# Nanobody mutants at an iron-molybdenum cofactor biosynthesis domain

A loop phenylalanine lies at the heart of this binding site, alongside a helix with hydrophobic side chains and strands that carry acidic ones. The target is a dinitrogenase iron-molybdenum cofactor biosynthesis domain-containing protein from Methanobacteriales, possibly a single domain of it, and the binder is a nanobody.

Target sequence: MKIAIASQGREIESQTSDLFGRSRDFIILKMVDDKIITIESVENPFRKDKAAGNLAAQFLAGENINILITGKLGHVALRVLNNASITAYKSHRGTVKQNINLYQQGKLTKLSNLQAGFPTGK

Starting nanobody: QVQLVESGGGLVQAGGSLRLSCAASGSTSRMNVAGWYRQAPGKERELVAAIFSANGNTYYADSVKGRFTISRDNAKNTVYLQMNSLKPEDTAVYYCAALFKGRRPVYWGQGTQVTVSS

Predicted structure:
């Protein structure tokens, strides 16, 4: 299972990003039996572009991600992620590592279309 | 390492067409995302078009929709931008950008000048 976390930096000790499309990096974990097998950081190529949320979601669709842990997320980005069978969860304030633990404990809330009403400026 | 080389720029009259090419060398992996940016004098660089390998989806800036078409040839590891019905406002340096699956960083070409005269 592959989990992507929207991050302000390249490390699991980095803070999570408050806005999906403006994330500096995505931290990508491969997990087997609740154990982290690999960790990699992938720079968000669209963080400075118009429609950044849509473009970042399209990018992640190509990375074989199953789960996304992220800050605020617009309707278009959520639709792209859902169409790619990526389940999005709302991150808490804190580090990527803390949010991985919260996800494993079942303490993160799944994002839905009703909760994704944040205007992204398309 | 990977290098991106743009070609096909030049001078053209308004209403004309150009085809830009961006060939990737030094990589055995597919582009995950490929795109074209442009920067006109005094303006910020803007994304013009992108193509995503996962589903073949494309993105176009509103200013070029219906006039520009992005496409890809995987066998040649090349991305194209067909630019039709060119306007003076399309005058810019056009840059190819690509990201290979699972790889960092984003790779950039050196740019090719497109000039559209009235």
């Amino acid at each position: 299972m592959k989990i992507a976390i929207a991050s302000q930096g390249r490390e699991i000790e980095s803070q999570t990003s408050d806005l999906f499309g403006r994330s500096r990096d995505f931290i990508i974990l491969k997990m087997v039996d609740d154990k982290i097998i690999t960790i990699e950081s992938v720079e968000n190529p669209f963080r400075k572009d118009k429609a950044a949320g849509n473009l970042a979601a399209q990018f992640l669709a190509g990375e074989n991600i199953n789960i996304l842990i992220t800050g605020k997320l617009g309707h278009v980005a959520l639709r792209v992620l859902n169409n790619a069978s990526i389940t999005a969860y709302k991150s808490h304030r804190g580090t990527v590592k803390q949010n991985i633990n919260l996800y494993q404990q079942g303490k993160l809330t799944k994002l839905s279309n009703l909760q994704a009403g944040f205007p992204t400026g398309k | 390492q990977v290098q991106l080389v743009e070609s096909g720029g030049g001078l053209v009259q308004a209403g004309g067409s150009l085809r830009l090419s961006c060939a990737a060398s030094g990589s055995t992996s597919r582009m995950n995302v490929a795109g074209w940016y442009r920067q006109a004098p005094g303006k910020e660089r803007e994304l013009v078009a992108a193509i995503f390998s996962a589903n073949g989806n494309t993105y176009y800036a509103d200013s070029v929709k219906g006039r520009f078409t992005i496409s890809r040839d995987n066998a040649k590891n090349t991305v194209y931008l067909q630019m039709n019905s060119l306007k003076p406002e399309d005058t810019a340096v056009y840059y190819c950008a690509a990201l290979f699956k699972g790889r960092r960083p984003v790779y950039w070409g050196q740019g090719t000048q497109v000039t559209v005269s009235s």

All structures and binding outcomes here are computed predictions, with no measured affinities behind them. Numbering is sequential along each chain and follows no antibody scheme.

In the starting model, that phenylalanine, target F46, meets binder V33, L47 and F52. CDR2 lies along the target helix bearing L55, Q58 and F59, while CDR3 reaches target P45 and R10. Every mutation is in the binder, and each mutant is built from and compared with the reference, the best design up to that point.

## CDR1 and CDR2 along the target helix

For the F52->M + Y59->F mutant, the interface is predicted to bind worse. In CDR2, methionine keeps F52's contacts with target F46 and Q58 but misses target F59. Position 59, without its hydroxyl, stays on target L55 and leaves A51. Binder V106 gains a backbone hydrogen bond to target E43, but binder L99 loses target P45. Thinner packing may explain the decline.

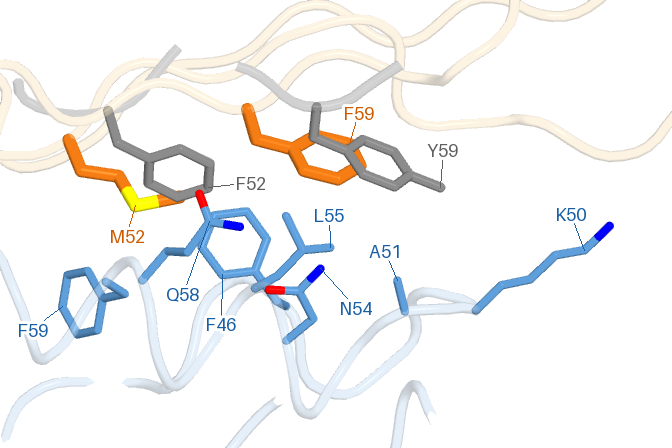
F52->M + Y59->F near target F46, A51, L55, Q58 and F59, with old side chains in gray, new ones in orange and target residues in blue. In every panel, a dashed line is a polar contact in that particular model; the discussion ignores those that don't recur across predictions.

If N32->E + F52->D is introduced, the predicted result is severe impairment. No reliable bound arrangement emerges, so the new contacts are unknown. N32 in CDR1 had hydrogen-bonded to target E63, which glutamate could repel, and aspartate puts a charge where F52 lay among the target's aromatic rings. Either could be responsible.

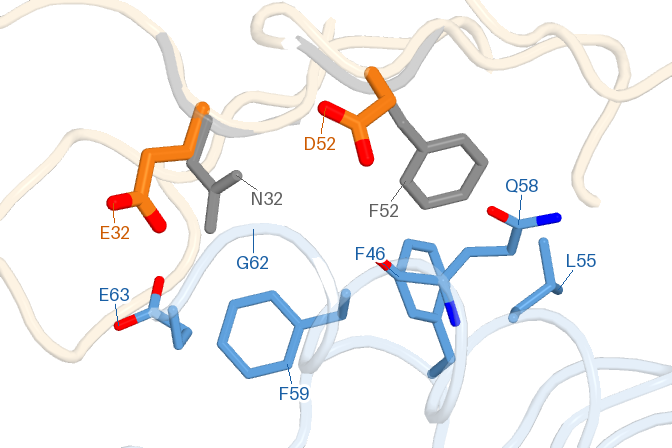
N32->E + F52->D laid onto the earlier design's pose, near target F46, F59 and E63.

The likely effect of F52->L + N57->K is weaker predicted binding. Leucine, like methionine, reaches target F46 and Q58 but not F59. Lysine rests against target Q58 without the hydrogen bond that N57 made. Binder V33 and L99 also lose target F46 and P45, respectively, suggesting a looser hydrophobic center.

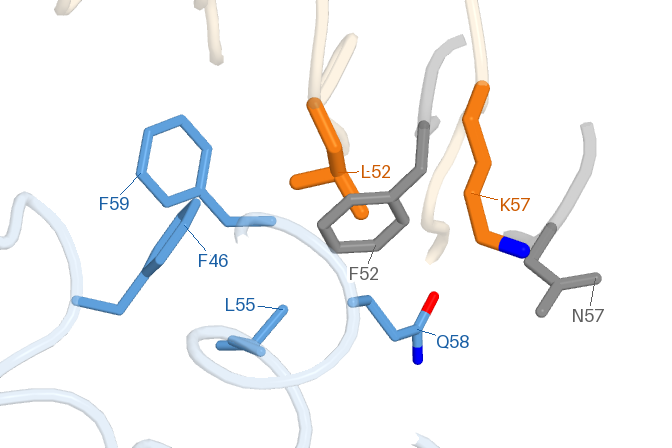
F52->L + N57->K beside target F46, L55, Q58 and F59.

For the N32->L mutant, the interface is predicted to bind better. Leucine trades the hydrogen bond to target E63 for packing against target F59. Covering that ring is plausibly worth more than a polar bond that competes with water. In CDR3, K101 also gains a salt bridge to target E40, and V106 a backbone hydrogen bond to target E43. This mutant becomes the reference.

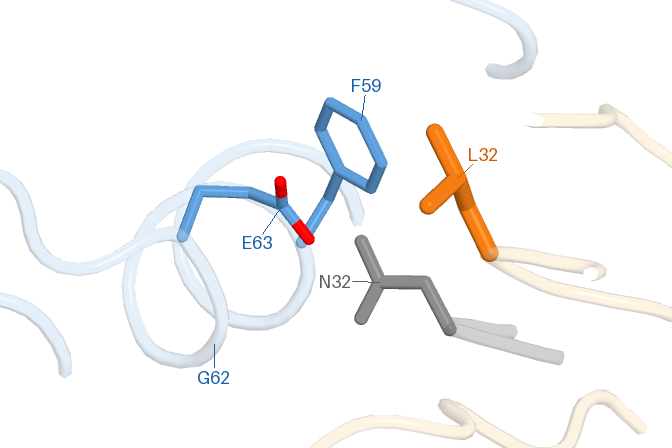
N32->L beside target F59, G62 and E63.

If N57->Y is introduced, essentially no change in binding is predicted. Tyrosine lies against target Q58 in place of the hydrogen bond, and target L55 gains binder F52 while losing binder L47. The hydrogen bond therefore seems replaceable by packing. The reference keeps N57.

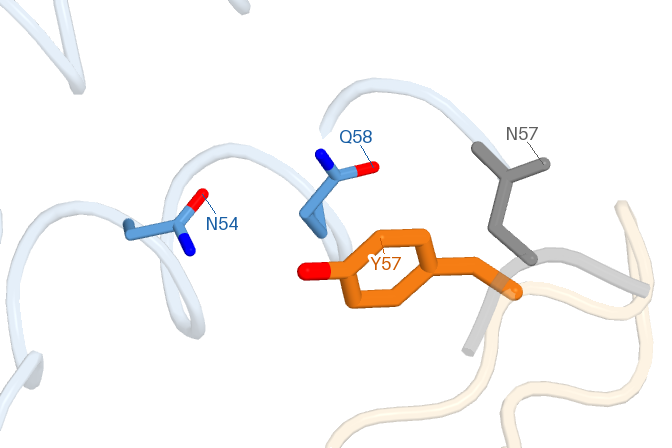
N57->Y beside target N54 and Q58.

The expected effect of R30->Y + Y59->W is that binding gets neither stronger nor weaker. R30 in CDR1 only grazes target E63, and tyrosine there finds no lasting partner. Tryptophan covers target A51 and L55 just as Y59 does, so its larger ring appears to fit without adding anything. Neither mutation is kept.

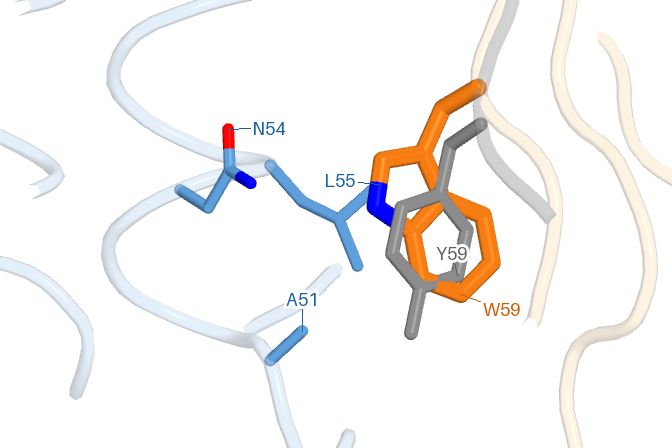
Y59->W beside target A51, N54 and L55.

## CDR3 at the strands and CDR2 at the helix

For the R104->Y + P105->G mutant, the interface is predicted to bind better. R104 in CDR3 makes a salt bridge to target D25 and a hydrogen bond to the S41 backbone, but sits close to the like charge of target R10. Tyrosine lies against target R10, D25, S41 and E43 and hydrogen-bonds to D25, plausibly keeping a polar anchor without the repulsion.

Position 105 only brushes target E43 before and after, although glycine may free the loop. Framework Y37 also gains a hydrogen bond to the target P45 backbone, and binder K101 now packs against target E40. Both mutations enter the reference, their shares of the gain unresolved.

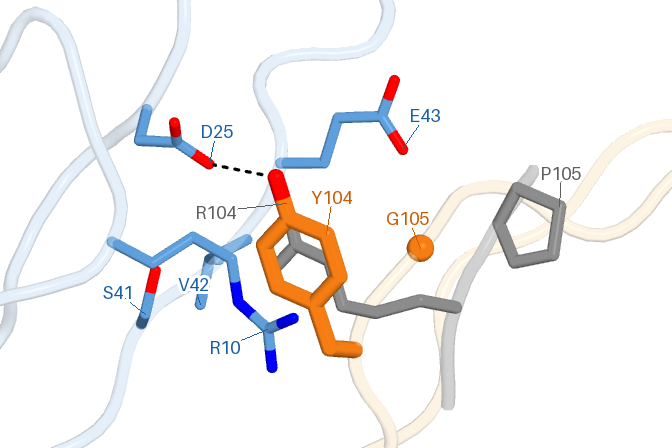
R104->Y + P105->G beside target R10, D25, S41, V42 and E43.

If F52->L + K101->S is introduced, the prediction is a large impairment. Leucine touches target F46, L55 and Q58 but again misses F59, which binder L99 also loses. Serine removes K101's salt bridge and packing with target E40, along with its closeness to the positive target K2. The design probably suffers from loosening in both regions at once.

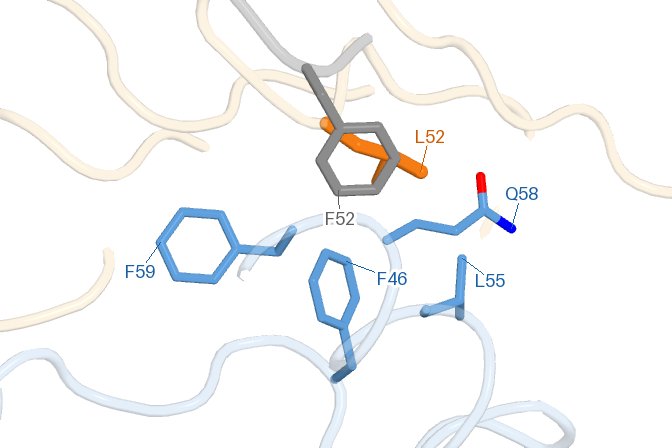
F52->L beside target F46, L55, Q58 and F59.

The likely effect of F52->P + Y59->H is much weaker modelled binding. Proline retains only target Q58, while histidine keeps target A51, leaves L55 and hydrogen-bonds to D49. The nanobody shifts, and framework Y37 and L47 lose target D49 and L55, respectively. New contacts from binder L32 and A50 apparently cannot replace the aromatic packing.

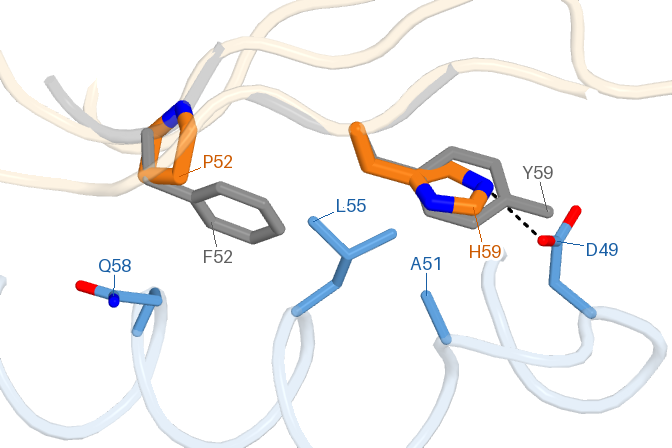
F52->P + Y59->H near target D49, A51, L55 and Q58, with the old binder laid onto the new pose.

For the A54->D + Y59->L mutant, the interface is predicted to bind worse. A54 in CDR2 rests on target G62, whereas aspartate only skims G62 and N64, bringing a negative charge near target E63. Leucine keeps target L55 but exchanges A51 for Q58, and binder L47 loses target D49. Either the charge or the missing ring could account for the decline.

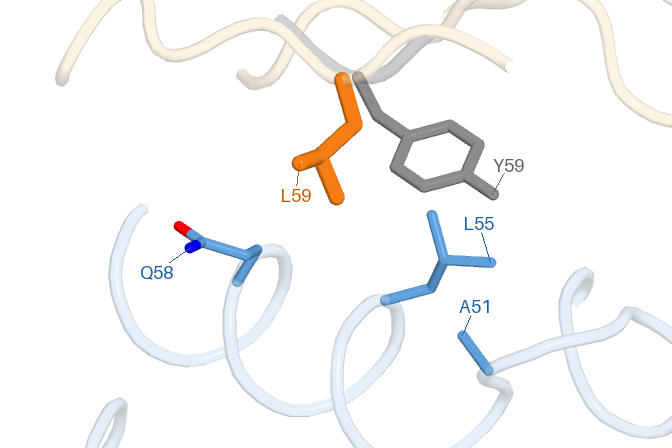
Y59->L beside target A51, L55 and Q58.

If R30->K + Y104->N is introduced, the computed outcome is severe impairment. Lysine loses R30's light touch on target E63. Asparagine keeps only target R10, giving up the tyrosine's broad packing and its hydrogen bond to D25, and binder Y37 and K101 lose contacts too. Position 104 is the likelier cause, though the pair does not isolate it.

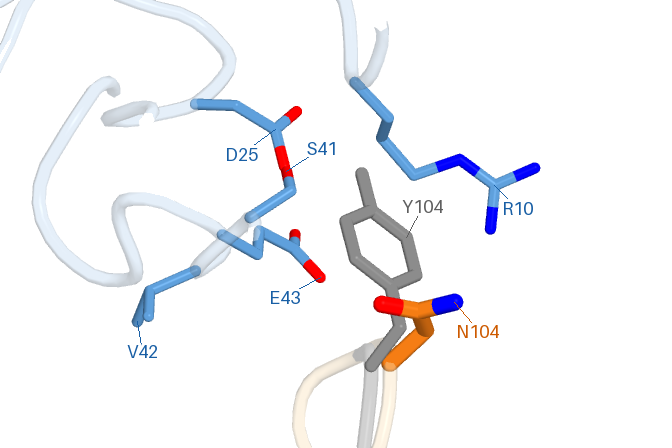
Y104->N beside target R10, D25, S41, V42 and E43.

The likely effect of S53->A + A54->G is stronger predicted binding. Position 53 has no persistent target contact either way. Glycine only grazes target G62 and E63, and binder N55 takes over the packing on G62, while binder V33 loses target F46. These contacts do not clearly explain the gain, although the CDR2 turn may settle more easily against the helix end. This mutant becomes the reference.

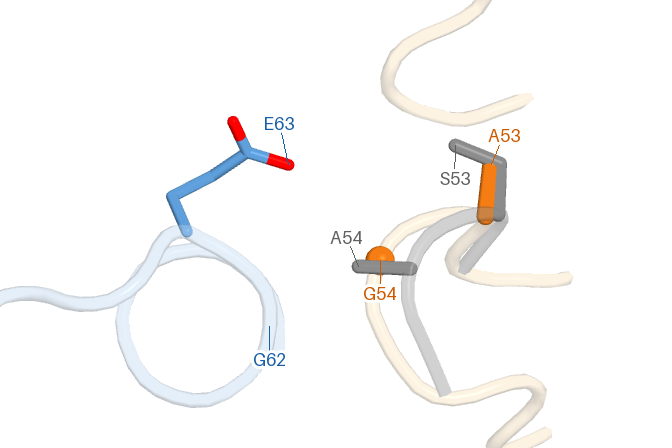
S53->A + A54->G beside target G62 and E63.

## The strand edge and the hydrophobic center

For the Y104->N mutant, the interface is predicted to bind worse. In this reference, tyrosine spans target R10, D25, S41, V42 and E43 and hydrogen-bonds to D25, whereas asparagine offers only a hydrogen bond to R10. Binder K101's packing and G102's backbone hydrogen bond with target E40 also disappear. This lone mutation suggests that the tyrosine helps seat the surrounding loop.

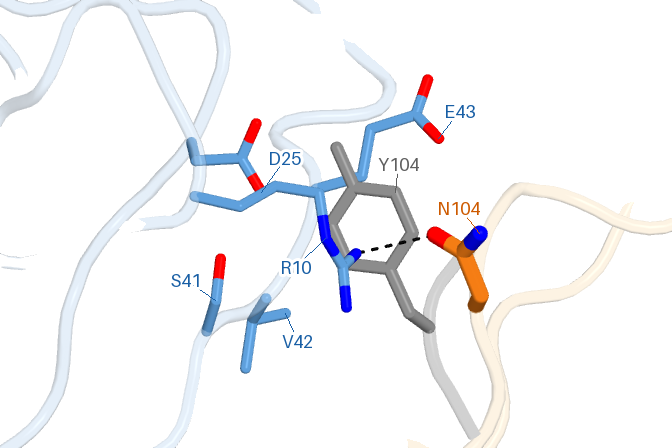
Y104->N beside target R10, D25, S41, V42 and E43.

If N55->H + L99->F is introduced, a large impairment is predicted. Histidine adds target A61 to the G62 contact, and phenylalanine in CDR3 adds target V42 and E43 to P45 and F59. However, binder K101 and G102 lose contacts with target E40, and Y104 leaves target S41. The extra bulk may displace CDR3, so a wider footprint need not mean a better fit.

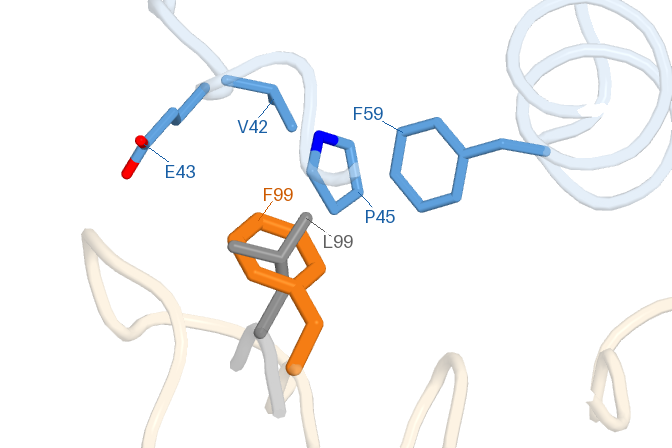
L99->F beside target V42, E43, P45 and F59.

The expected effect of Y59->G + Y104->R is much weaker binding. Glycine has no side chain to cover target A51 and L55. Arginine brings back the like charge beside target R10, this time without a salt bridge to D25. Binder L99 loses target F59, and the grip on target E40 loosens. Removing rings from separate patches probably compounds the damage.

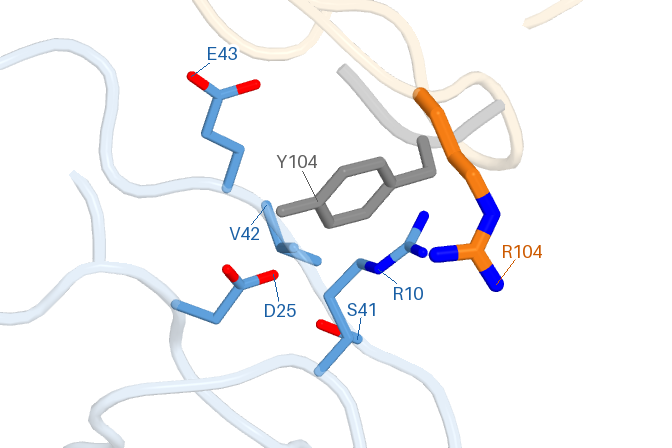
Y104->R beside target R10, D25, S41, V42 and E43.

For the K101->S + G105->P mutant, the interface is predicted to bind worse. Serine hardly reaches target E40 and cannot replace the lysine's salt bridge. Proline brushes target E43 much as glycine does, but binder L99 and Y104 lose target P45 and S41, respectively. The missing charge pair, a stiffer loop or both may be responsible.

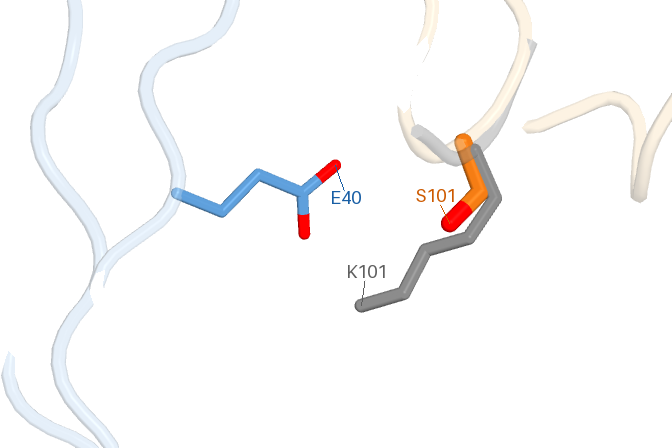
K101->S beside target E40.

If F52->V is introduced, the predicted outcome is impairment. Valine keeps target Q58 and F59 but loses F46 and L55, and binder V33's regained contact with F46 does not compensate. Touching target F59 is thus not enough. Across the substitutions at this position, phenylalanine's advantage seems to lie in reaching both target rings at once.

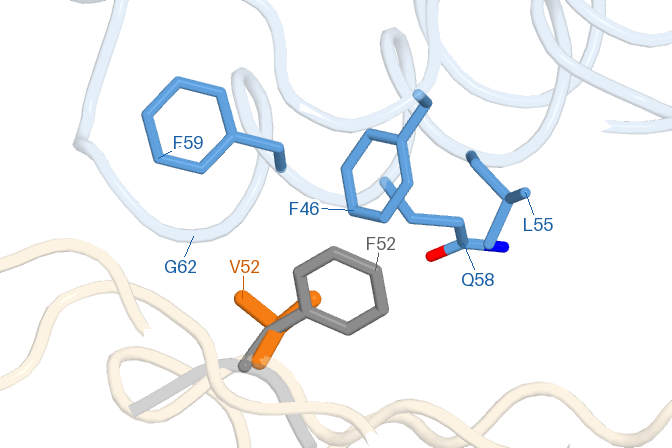
F52->V beside target F46, L55, Q58 and F59.

The likely effect of V33->I + Y104->F is weaker predicted binding. Isoleucine in CDR1 extends from target F59 to P45 and F46, but binder L99 loses F59. Phenylalanine cannot hydrogen-bond to target D25 and retains only R10, and binder K101 no longer packs on target E40. The hydroxyl may hold the ring in place, though crowding by isoleucine could also contribute.

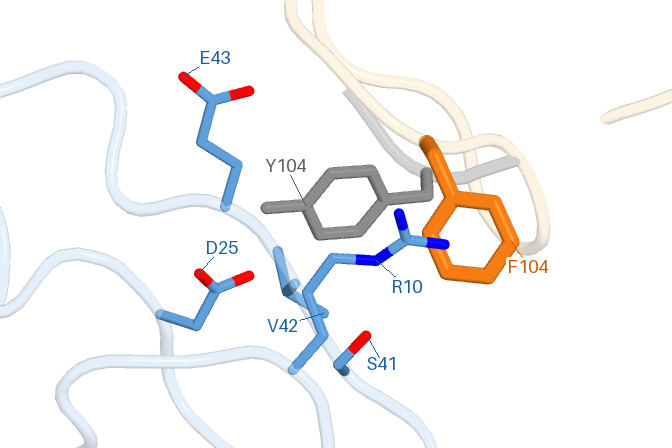
Y104->F beside target R10, D25, S41, V42 and E43.

For the V33->T + Y104->W mutant, the interface is predicted to bind far worse. Threonine leaves target F59 and only skims L55 and Q58. Tryptophan abandons target R10 and D25 for I28, V42, F59 and E63 as the nanobody shifts, and binder L32 and N55 lose target F59 and G62, respectively. The larger ring, the added polarity at position 33 or both may upset the original fit.

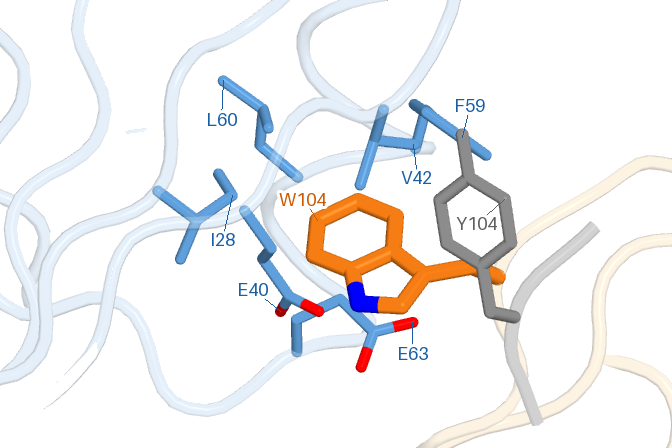
Y104->W near target I28, V42, F59 and E63, with the old binder laid onto the new pose.

## What the site favors

The best design carries N32->L + S53->A + A54->G + R104->Y + P105->G. It has a confidently modelled interface and is predicted to bind far better than the starting nanobody.

Final nanobody: QVQLVESGGGLVQAGGSLRLSCAASGSTSRMLVAGWYRQAPGKERELVAAIFAGNGNTYYADSVKGRFTISRDNAKNTVYLQMNSLKPEDTAVYYCAALFKGRYGVYWGQGTQVTVSS

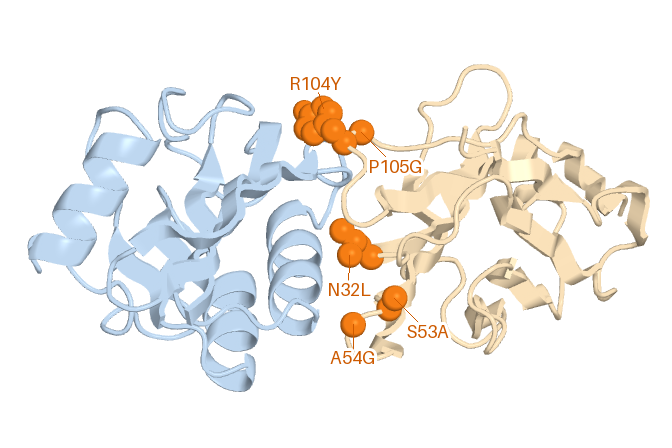
The whole final complex, with the target in pale blue, the binder in pale orange and side chains that differ from the start as orange spheres.

At the center, the predictions favor phenylalanine at binder position 52, spanning target F46, L55, Q58 and F59. Moderately sized hydrophobic side chains at binder L32, V33 and L99 complete the cover of target F59. Framework Y37 and L47 hold the target loop around F46 and D49, and tyrosine or tryptophan at binder position 59 covers target A51 and L55. Binder position 57 accepts asparagine or tyrosine, while the A53 and G54 pair suits the helix end.

At the strands, the predictions favor tyrosine at binder position 104, with a neutral ring beside target R10 and a hydroxyl for D25. It works alongside glycine at 105, lysine at 101 paired with target E40, and backbone hydrogen bonds from G102 and V106 to target E40 and E43.

The models argue against shrinking binder F52, replacing Y104 or removing the charge of K101. With less certainty, since these mutations come only in pairs, they also disfavor acidic side chains near target E63 and added bulk at binder positions 33 and 99.